# Tuning an antibody Fv against a glutaredoxin

The target is a glutaredoxin from Candidatus Marinimicrobia.

Target sequence: MKEGLKREQNTKIDVKLFVTNLCPQCVIAIDRIDRIARNNKQIDVEIVNVSNGSAGAQQFEKLTDTPYFLIQEKYVVPGTSSENYILNALKTAGAIV

Starting Fv, with VH and VL each numbered sequentially: VH: QVQLVQSGAEVKKPGSSVKVSCKASGYTFTNYLIHWVRQAPGQGLEWMGWIYPGYDVIQYNEKFKGRVTITADKSTSTAYMELSSLRSEDTAVYYCARWDGNLDYWGQGTTVTVSS VL: DIQMTQSPSSLSASVGDRVTITCKASQNIGNELAWYQQKPGKAPKSLISSASSLQSGVPSRFSGSGSGTDFTLTISSLQPEDFATYFCQQVGVISVTFGQGTKVEIK

Co-folded model of the target and the binder:
Amino acid sequence: MKEGLKREQNTKIDVKLFVTNLCPQCVIAIDRIDRIARNNKQIDVEIVNVSNGSAGAQQFEKLTDTPYFLIQEKYVVPGTSSENYILNALKTAGAIV
Amino acid sequence: QVQLVQSGAEVKKPGSSVKVSCKASGYTFTNYLIHWVRQAPGQGLEWMGWIYPGYDVIQYNEKFKGRVTITADKSTSTAYMELSSLRSEDTAVYYCARWDGNLDYWGQGTTVTVSS
Amino acid sequence: DIQMTQSPSSLSASVGDRVTITCKASQNIGNELAWYQQKPGKAPKSLISSASSLQSGVPSRFSGSGSGTDFTLTISSLQPEDFATYFCQQVGVISVTFGQGTKVEIK
Repeated sequence: MKEGLKREQNTKIDVKLFVTNLCPQCVIAIDRIDRIARNNKQIDVEIVNVSNGSAGAQQFEKLTDTPYFLIQEKYVVPGTSSENYILNALKTAGAIV
Repeated sequence: QVQLVQSGAEVKKPGSSVKVSCKASGYTFTNYLIHWVRQAPGQGLEWMGWIYPGYDVIQYNEKFKGRVTITADKSTSTAYMELSSLRSEDTAVYYCARWDGNLDYWGQGTTVTVSS
Repeated sequence: DIQMTQSPSSLSASVGDRVTITCKASQNIGNELAWYQQKPGKAPKSLISSASSLQSGVPSRFSGSGSGTDFTLTISSLQPEDFATYFCQQVGVISVTFGQGTKVEIK
């Protein structure tokens, strides 16, 4: 495939971060992903609150303990992961980090 | 028994700083958030921020960001709140409170009076 | 920011009356709402968590209801020790907001 065709397909990387209210580890995860997204506009971040009784808890199946990332609706990464681990997971999902 | 004991009342001049302490006992200090909440005379409750002493994770009410500093000393099981550049409208009772799904235990309050 | 609005700001009632206090959130907060009682010169005391869960040692005449944006604290038969100010409180992911309070006074 020619390089020109690859350059024309600039795919956004969807990242959901699942959190609960007043969770210290969730705050750390939010800070990390916000910084990563500011440095890479390919990454599109949504914070999903899955606290008991929330709309997020009704809409999404719980995949693991919060906080966690769901990257490209496929890759589940613990929210307690180091910044380097998160960056590597984003790279695997197609991000240029 | 869970107990939060705060430092005594303070009278301060405008432009100065105040540091209020909150000594916790009867539970594992590093496992719970400590919130700081103030109440001006005749007014409601105003949330200032919280700290998680286990990892020193802190959040501030944006209204106070830049003037408030919340810290914790794990060795003495004591949380601190320092408010700088005091003004007369900072006159209030300052509370610490433990978070466990709600604010279940409160300190006795520390009255800070800022006299002009 | 989420705003919490209590109604009424104050009320007068007699011992034995049914008292209802409402709290409205500016956004859907699910059931993440607490109620507190405060008497003059004292720290607040927790009454209800998660909109309707009564705290240990709180009399059964207190109840909470609601979800989403509209919440209610009810005292089914007011007692002399219930004359106080009541606050609702919501939590968000990182922050806390209190309602402005409802003062319950003796008639």

Every structure here is computed rather than measured, and so is every verdict on whether a change raises, lowers or preserves binding.

## Trial 1: VH L33N

In the VH L33N variant, predicted recognition of the target is about the same. The CDR-H1 leucine rests against target L22, in a loop, and P24, in the adjoining helix. Asparagine gives up that nonpolar contact and hydrogen bonds to the L22 backbone instead. The exchange appears roughly even, and the starting Fv remains the working design.

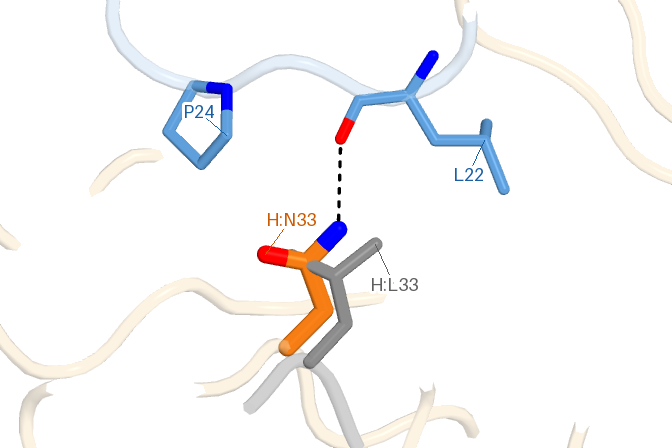
VH L33N beside target L22 and P24, with the old side chain in gray, the new one in orange and target residues in blue. In every panel, a dashed line is a polar contact in that particular model; the discussion ignores those that don't recur across predictions.

## Trial 2: VH Y55D + VL V91F + VL G92S

Our model estimates that this combination greatly diminishes binding. Beforehand, VH Y55 in CDR-H2 lies against target Q25, while in CDR-L3, VL V91 nestles against target N21 and L22 and VL G92 grazes the same pair. The variant cannot be placed reliably on the target. Extra bulk at the CDR-L3 positions could crowd the target loop, but the three effects cannot be separated, and none of the mutations is kept.

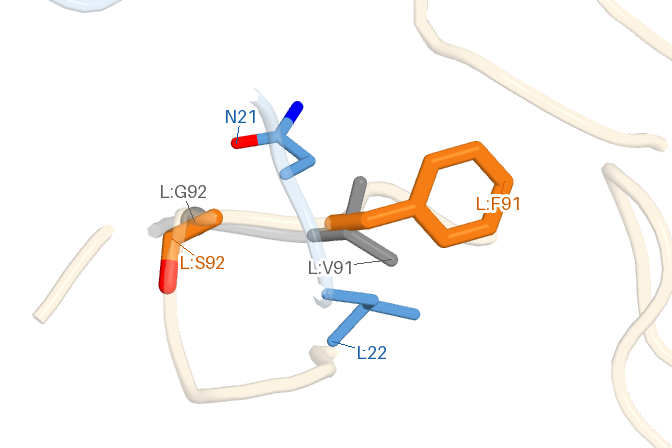
VL V91F and G92S with target N21 and L22.

## Trial 3: VH Y52T + VL S95K

This pair is predicted to weaken binding sharply. VH Y52 in CDR-H2 sits against target P24, a favorable pairing of an aromatic ring with a proline, and VL S95 in CDR-L3 only brushes target L22. No dependable pose emerges for the variant. Threonine may be too short to cover the proline, or lysine may be unwelcome near the leucine. The working design stays as it is.

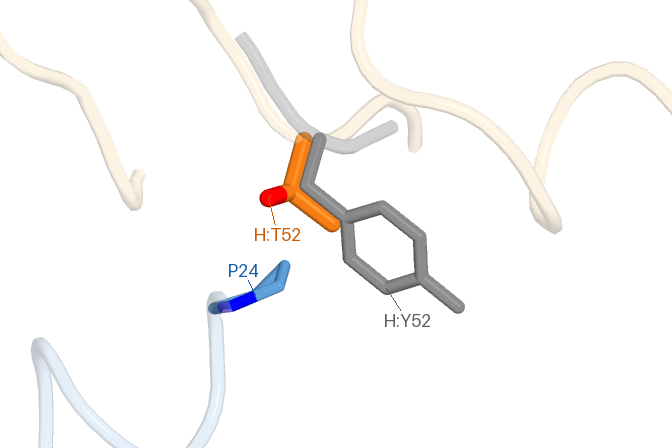
VH Y52T near target P24, with the variant laid onto the earlier design's pose.

## Trial 4: VL V93I

The computed annotation for VL V93I is affinity-enhancing. This CDR-L3 residue touches target V19 and N49, both in strands, while its backbone hydrogen bonds to N21 and to the backbone of L22. Isoleucine keeps all of this, so no new partner explains the gain. Its extra carbon probably fills the space by V19 more snugly, and it retains valine's branched shape. V93I joins the working design.

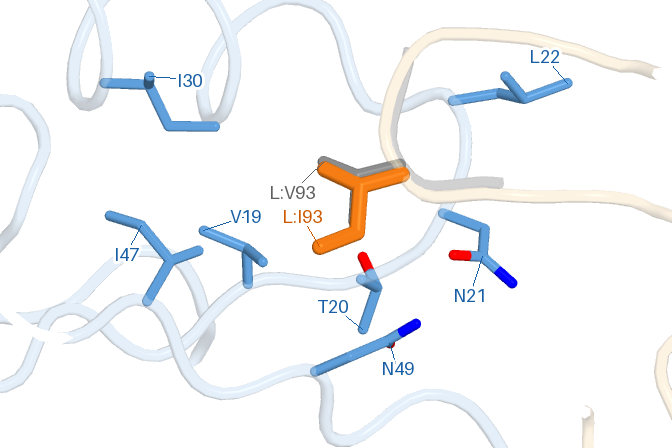
VL V93I among target residues including V19, N21, L22 and N49.

## Trial 5: VH V57I + VL G30V

Binding after VH V57I + VL G30V is expected to be weaker. VH V57 in CDR-H2 meets P24, V27 and I28 on the target helix, whereas isoleucine holds P24 and I28 but loses V27. VH W50 also slips off target L22. In CDR-L1, VL G30 skims target G53 and S54, and its replacement leans on N52.

Nonpolar contact is thus lost at the helix and L22, and gained against a polar loop residue, which looks like a poor trade. Either mutation could be responsible, and both are dropped.

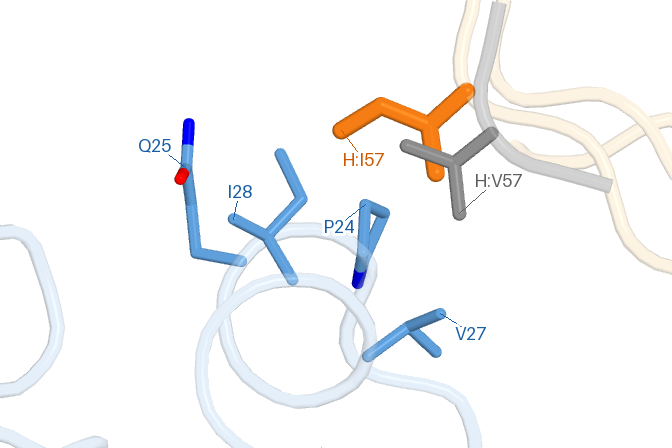
VH V57I with target P24, Q25, V27 and I28.

## Trial 6: VL I94Y

In the VL I94Y variant, modelled recognition is essentially intact. The CDR-L3 isoleucine hardly reaches target L22 and V27, while the longer tyrosine settles against V27. Around it, VH W50 gains contact with target P24, VH Y55 presses on Q25, and VL G92 makes a backbone hydrogen bond with the L22 backbone. VH Q59, however, loses V27. Tyrosine may partly be taking over the glutamine's job, and the working design is unchanged.

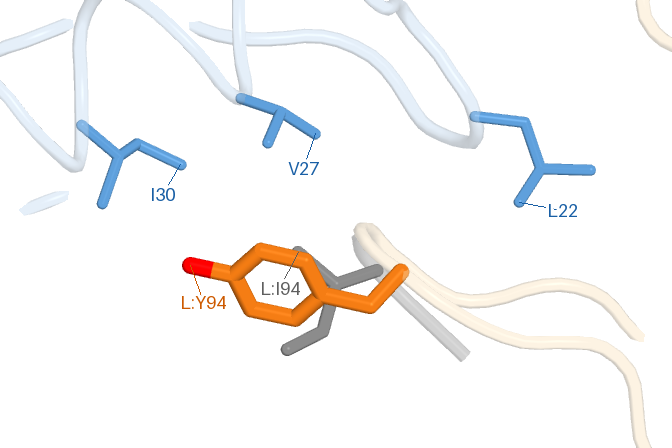
VL I94Y with target L22, V27 and I30.

## Trial 7: VL N31G + VL S50N

Our model estimates that this pair boosts binding. VL N31 in CDR-L1 makes only glancing contact with target N52 and G53. As glycine, it forms a backbone-to-backbone hydrogen bond with N52, and neighboring VL E32 also bonds to the N52 backbone. In CDR-L2, VL S50 has no steady target contact, and asparagine just reaches N52.

Glycine's small size and flexibility plausibly let CDR-L1 approach this target loop, although neither mutation is tested alone. Both enter the working design.

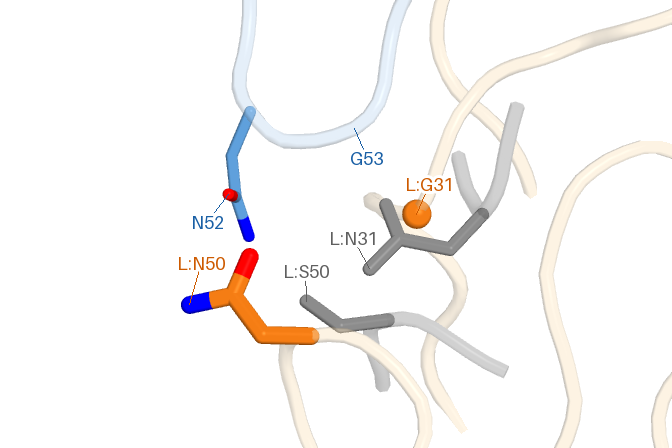
VL N31G and S50N with target N52 and G53.

## Trial 8: VH L33N + VH Y55D + VL I94Y

Together, these mutations are predicted to strengthen binding. VH N33 again swaps contact with target L22 and P24 for a hydrogen bond to the L22 backbone. VH Y55, which in the working design only grazes target P24 and Q25, becomes an aspartate that hydrogen bonds to Q25. Its carboxylate is a natural acceptor for a glutamine amide.

VL Y94 reaches target V27, and as in trial 6, VH W50 gains P24 and VL G92 bonds to the L22 backbone. Meanwhile, VL E32 loses its bond to the N52 backbone and VL I93 loses contact with N49.

L33N and I94Y were each about neutral alone in earlier backgrounds, so the gain may come from Y55D or from the combination. All three are carried forward. Aspartate evidently can fit at VH 55, which shifts suspicion in trial 2 toward the CDR-L3 mutations.

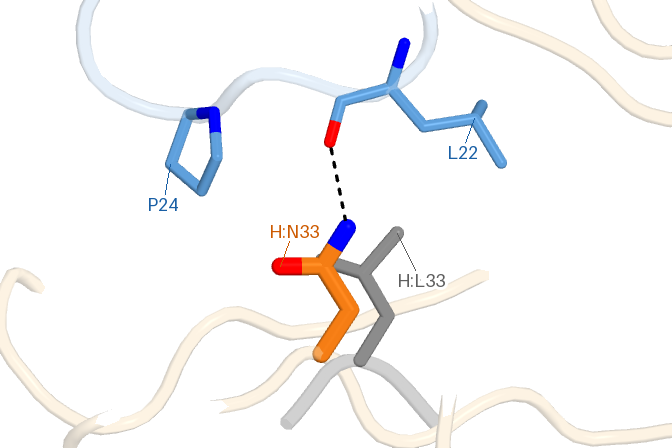
VH L33N with target L22 and P24.

## Trial 9: VH H35Y + VH Y52F + VL I93V

The predicted annotation for this trio is strongly affinity-reducing. In the working design, VH H35 sits at the fringe of target L22, VH Y52 covers P24, and VL I93 lies against V19. The variant has no trustworthy pose.

Returning to valine undoes the gain of trial 4, but the starting Fv docked with valine there, so the VH mutations are suspects too. A larger ring at VH 35 may crowd L22, or the hydroxyl of VH Y52 may matter. None is retained.

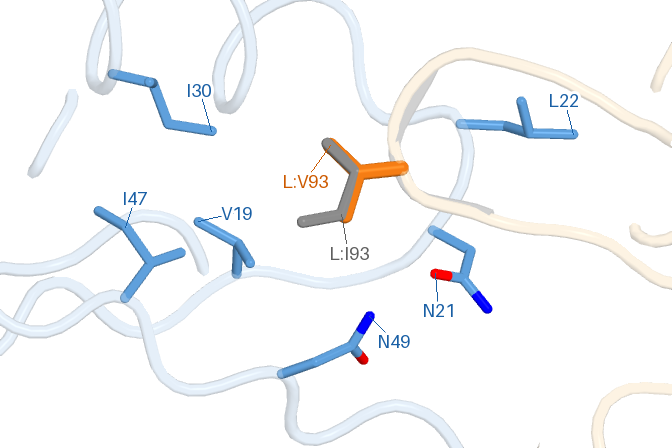
VL I93V among target residues including V19, N21, L22 and N49.

## Trial 10: VL V91I + VL I93R

Computed binding after VL V91I + VL I93R is much weaker. Isoleucine at VL 91 still touches target N21 and L22 but lacks valine's backbone hydrogen bond to N21. Arginine at VL 93 keeps its backbone bonds to N21 and L22 but lets go of V19. VL G31 and G92 lose their backbone bonds to target N52 and L22 respectively, and VL V96 comes off L22.

A long, charged side chain seems ill suited to the spot by V19, though added bulk at VL 91 could also displace the loop. The working design stands.

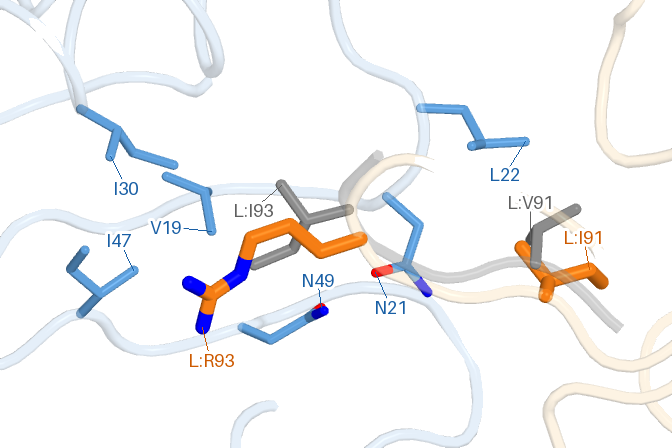
VL I93R and V91I among target residues including V19, N21 and L22.

## Trial 11: VL E32R + VL Y94I

In this variant, predicted recognition is far poorer. VL E32 hydrogen bonds to target N21 in the working design, and VL Y94 rests on V27. With both changed, the model finds no convincing pose. Isoleucine at VL 94 served in earlier working designs, which points toward the longer, oppositely charged arginine as the larger problem, without proving it. Neither mutation is adopted.

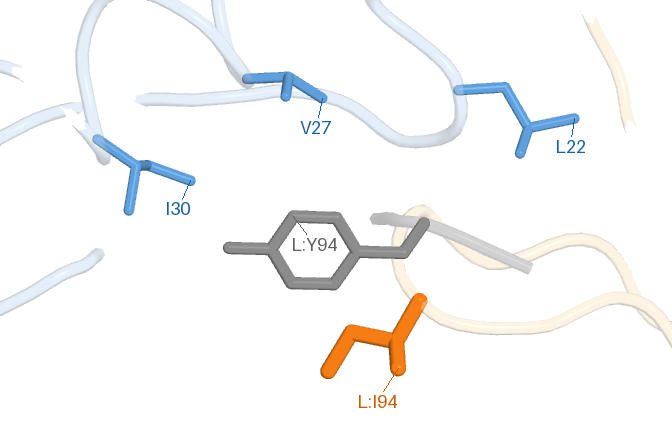
VL Y94I near target L22, V27 and I30, with the variant laid onto the earlier design's pose.

## Trial 12: VH W50F + VL Y94E

Our model estimates that this pair reduces binding severely. VH W50 in CDR-H2 spans target L22, P24 and V27, while the smaller phenylalanine reaches only L22. Glutamate at VL 94 still touches V27, but brings a charge to a nonpolar surface.

The pose shifts. VL G31 and I93 gain backbone bonds to target G53 and C23 respectively, but VH N33 loses its bond to L22, VH D55 its bond to Q25, and VH Y52 its contact with P24. The new bonds apparently cannot make up for VH's loosened hold on the helix, and both mutations are discarded.

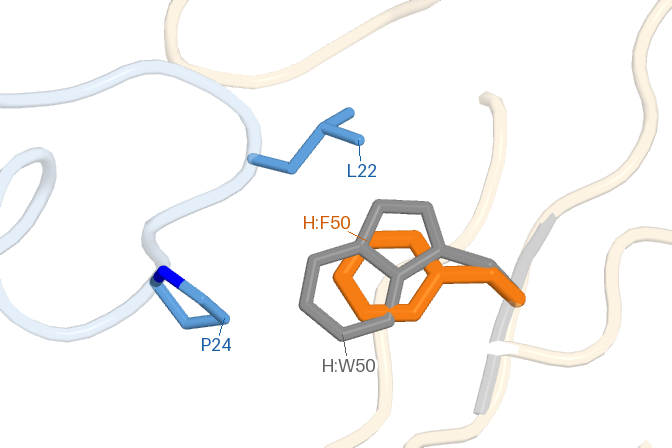
VH W50F with target L22 and P24, with the old binder laid onto the new pose.

## Trial 13: VL I93E + VL Y94H

These mutations are expected to weaken binding greatly. They replace the CDR-L3 side chains that cover target V19 and V27 with more polar ones, and the variant's placement is too uncertain to read contacts from. Burying a carboxylate beside V19 would probably be costly, and histidine may cover V27 less well. The working design keeps I93 and Y94.

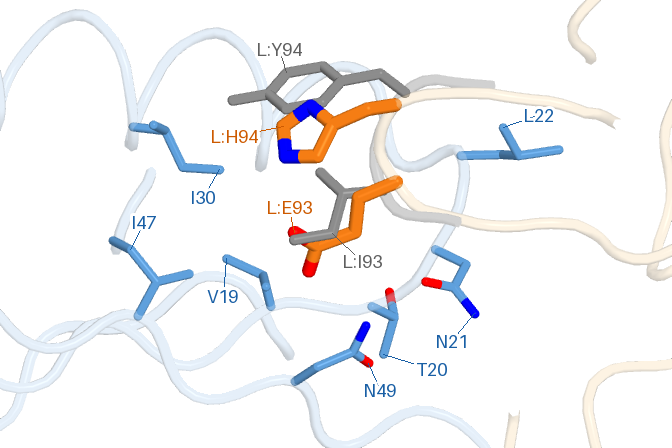
VL I93E and Y94H near target residues including V19, N21 and L22, with the variant laid onto the earlier design's pose.

## Trial 14: VH Y52W + VL V91F + VL I93V

The modelled annotation here is markedly affinity-reducing. Tryptophan at VH 52 keeps target P24 and extends to Q25, while VH D55 loses its hydrogen bond to Q25. Phenylalanine at VL 91 preserves valine's contacts with target N21 and L22. Valine at VL 93 keeps its backbone bonds but no longer reaches V19, and VL E32 regains its bond to the N52 backbone.

The losses at V19 and Q25 may contribute, but the contacts do not fully explain so large a drop. All three mutations are left behind.

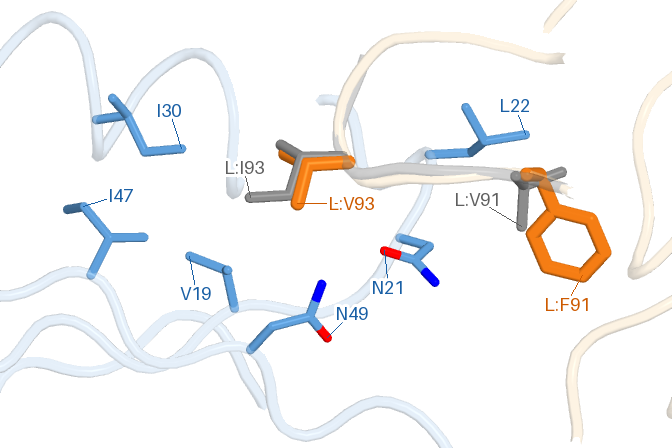
VL I93V and V91F among target residues including V19, N21 and L22.

## Trial 15: VL V91G + VL I93D

Binding after VL V91G + VL I93D is predicted to be far weaker. Glycine removes the side chain that meets target N21 and L22, and aspartate puts a short, charged group where isoleucine meets V19. No reliable pose results. Stripping both nonpolar side chains probably leaves the CDR-L3 backbone bonds unsupported, and the working design is again unchanged.

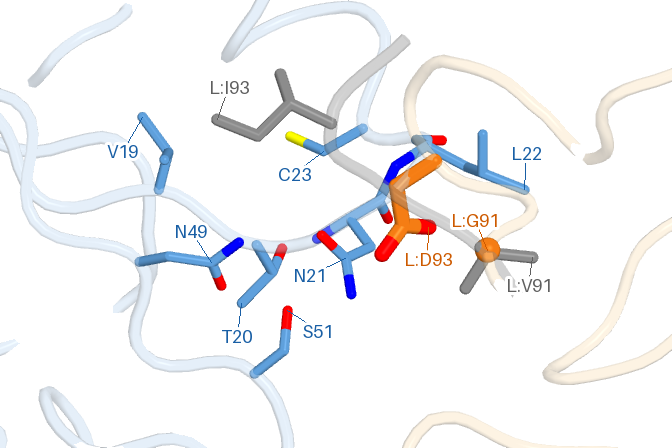
VL I93D and V91G near target residues including V19, N21 and L22, with the variant laid onto the earlier design's pose.

## Trial 16: VL G92S + VL Y94N

In this variant, computed recognition is poorer. VL G92 bonds backbone to backbone with target L22, whereas serine merely brushes N21 and L22. Asparagine at VL 94 falls short of tyrosine's contact with V27, and VL V91 loses its backbone bond to N21. The G92 bond appeared along with Y94 in trials 6 and 8, so its loss could reflect the missing tyrosine as easily as the serine. Neither mutation is kept.

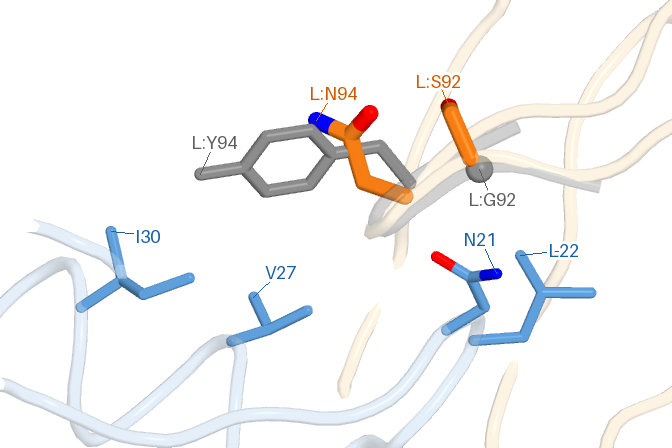
VL Y94N and G92S with target N21, L22, V27 and I30.

## The final design

The best design overall comes from trial 8 and carries VH L33N + Y55D and VL N31G + S50N + V93I + I94Y. It is predicted to bind far better than the starting Fv, with a confidently modelled interface.

Final sequence: VH: QVQLVQSGAEVKKPGSSVKVSCKASGYTFTNYNIHWVRQAPGQGLEWMGWIYPGDDVIQYNEKFKGRVTITADKSTSTAYMELSSLRSEDTAVYYCARWDGNLDYWGQGTTVTVSS VL: DIQMTQSPSSLSASVGDRVTITCKASQNIGGELAWYQQKPGKAPKSLISNASSLQSGVPSRFSGSGSGTDFTLTISSLQPEDFATYFCQQVGIYSVTFGQGTKVEIK

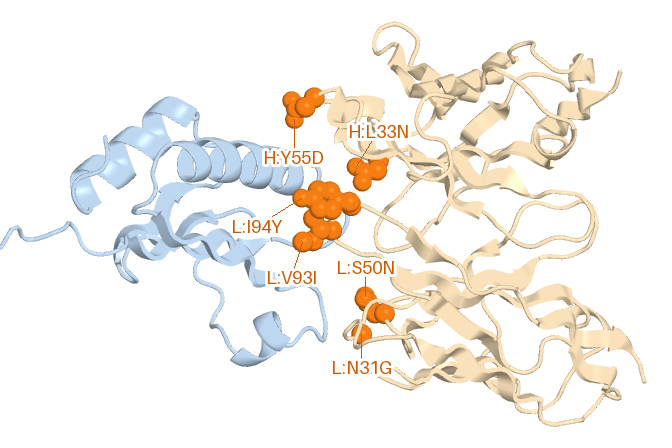
The whole final complex, with the target in pale blue, the binder in pale orange and side chains that differ from the start as orange spheres.

## What this target wants

The predictions favor a binder centered on target L22, with VH W50, VH W99, VL V91 and VL V96 providing nonpolar cover. The backbone of VL 91 to 93 and the side chains of VH N33 and VL E32 supply hydrogen bonds to target N21 and L22. Beside target V19, isoleucine at VL 93 is preferred over valine, the only gain traced to a single mutation.

On the target helix, the predictions favor broad rings and a compact hydrophobe: VH W50 and Y52 over P24, VL Y94 against V27, and VH V57 across P24, V27 and I28. The polar edges appear to suit a short acceptor at VH 55 for target Q25 and a glycine at VL 31 for the N52 backbone.

They argue against charge at VL 93, resizing VL V91, replacing VL G92 or VH Y52, shrinking VH W50, reversing the charge of VL E32, and polar replacements for VL Y94. Each of these was tried only alongside other mutations, so the warnings apply most firmly to the combinations tested.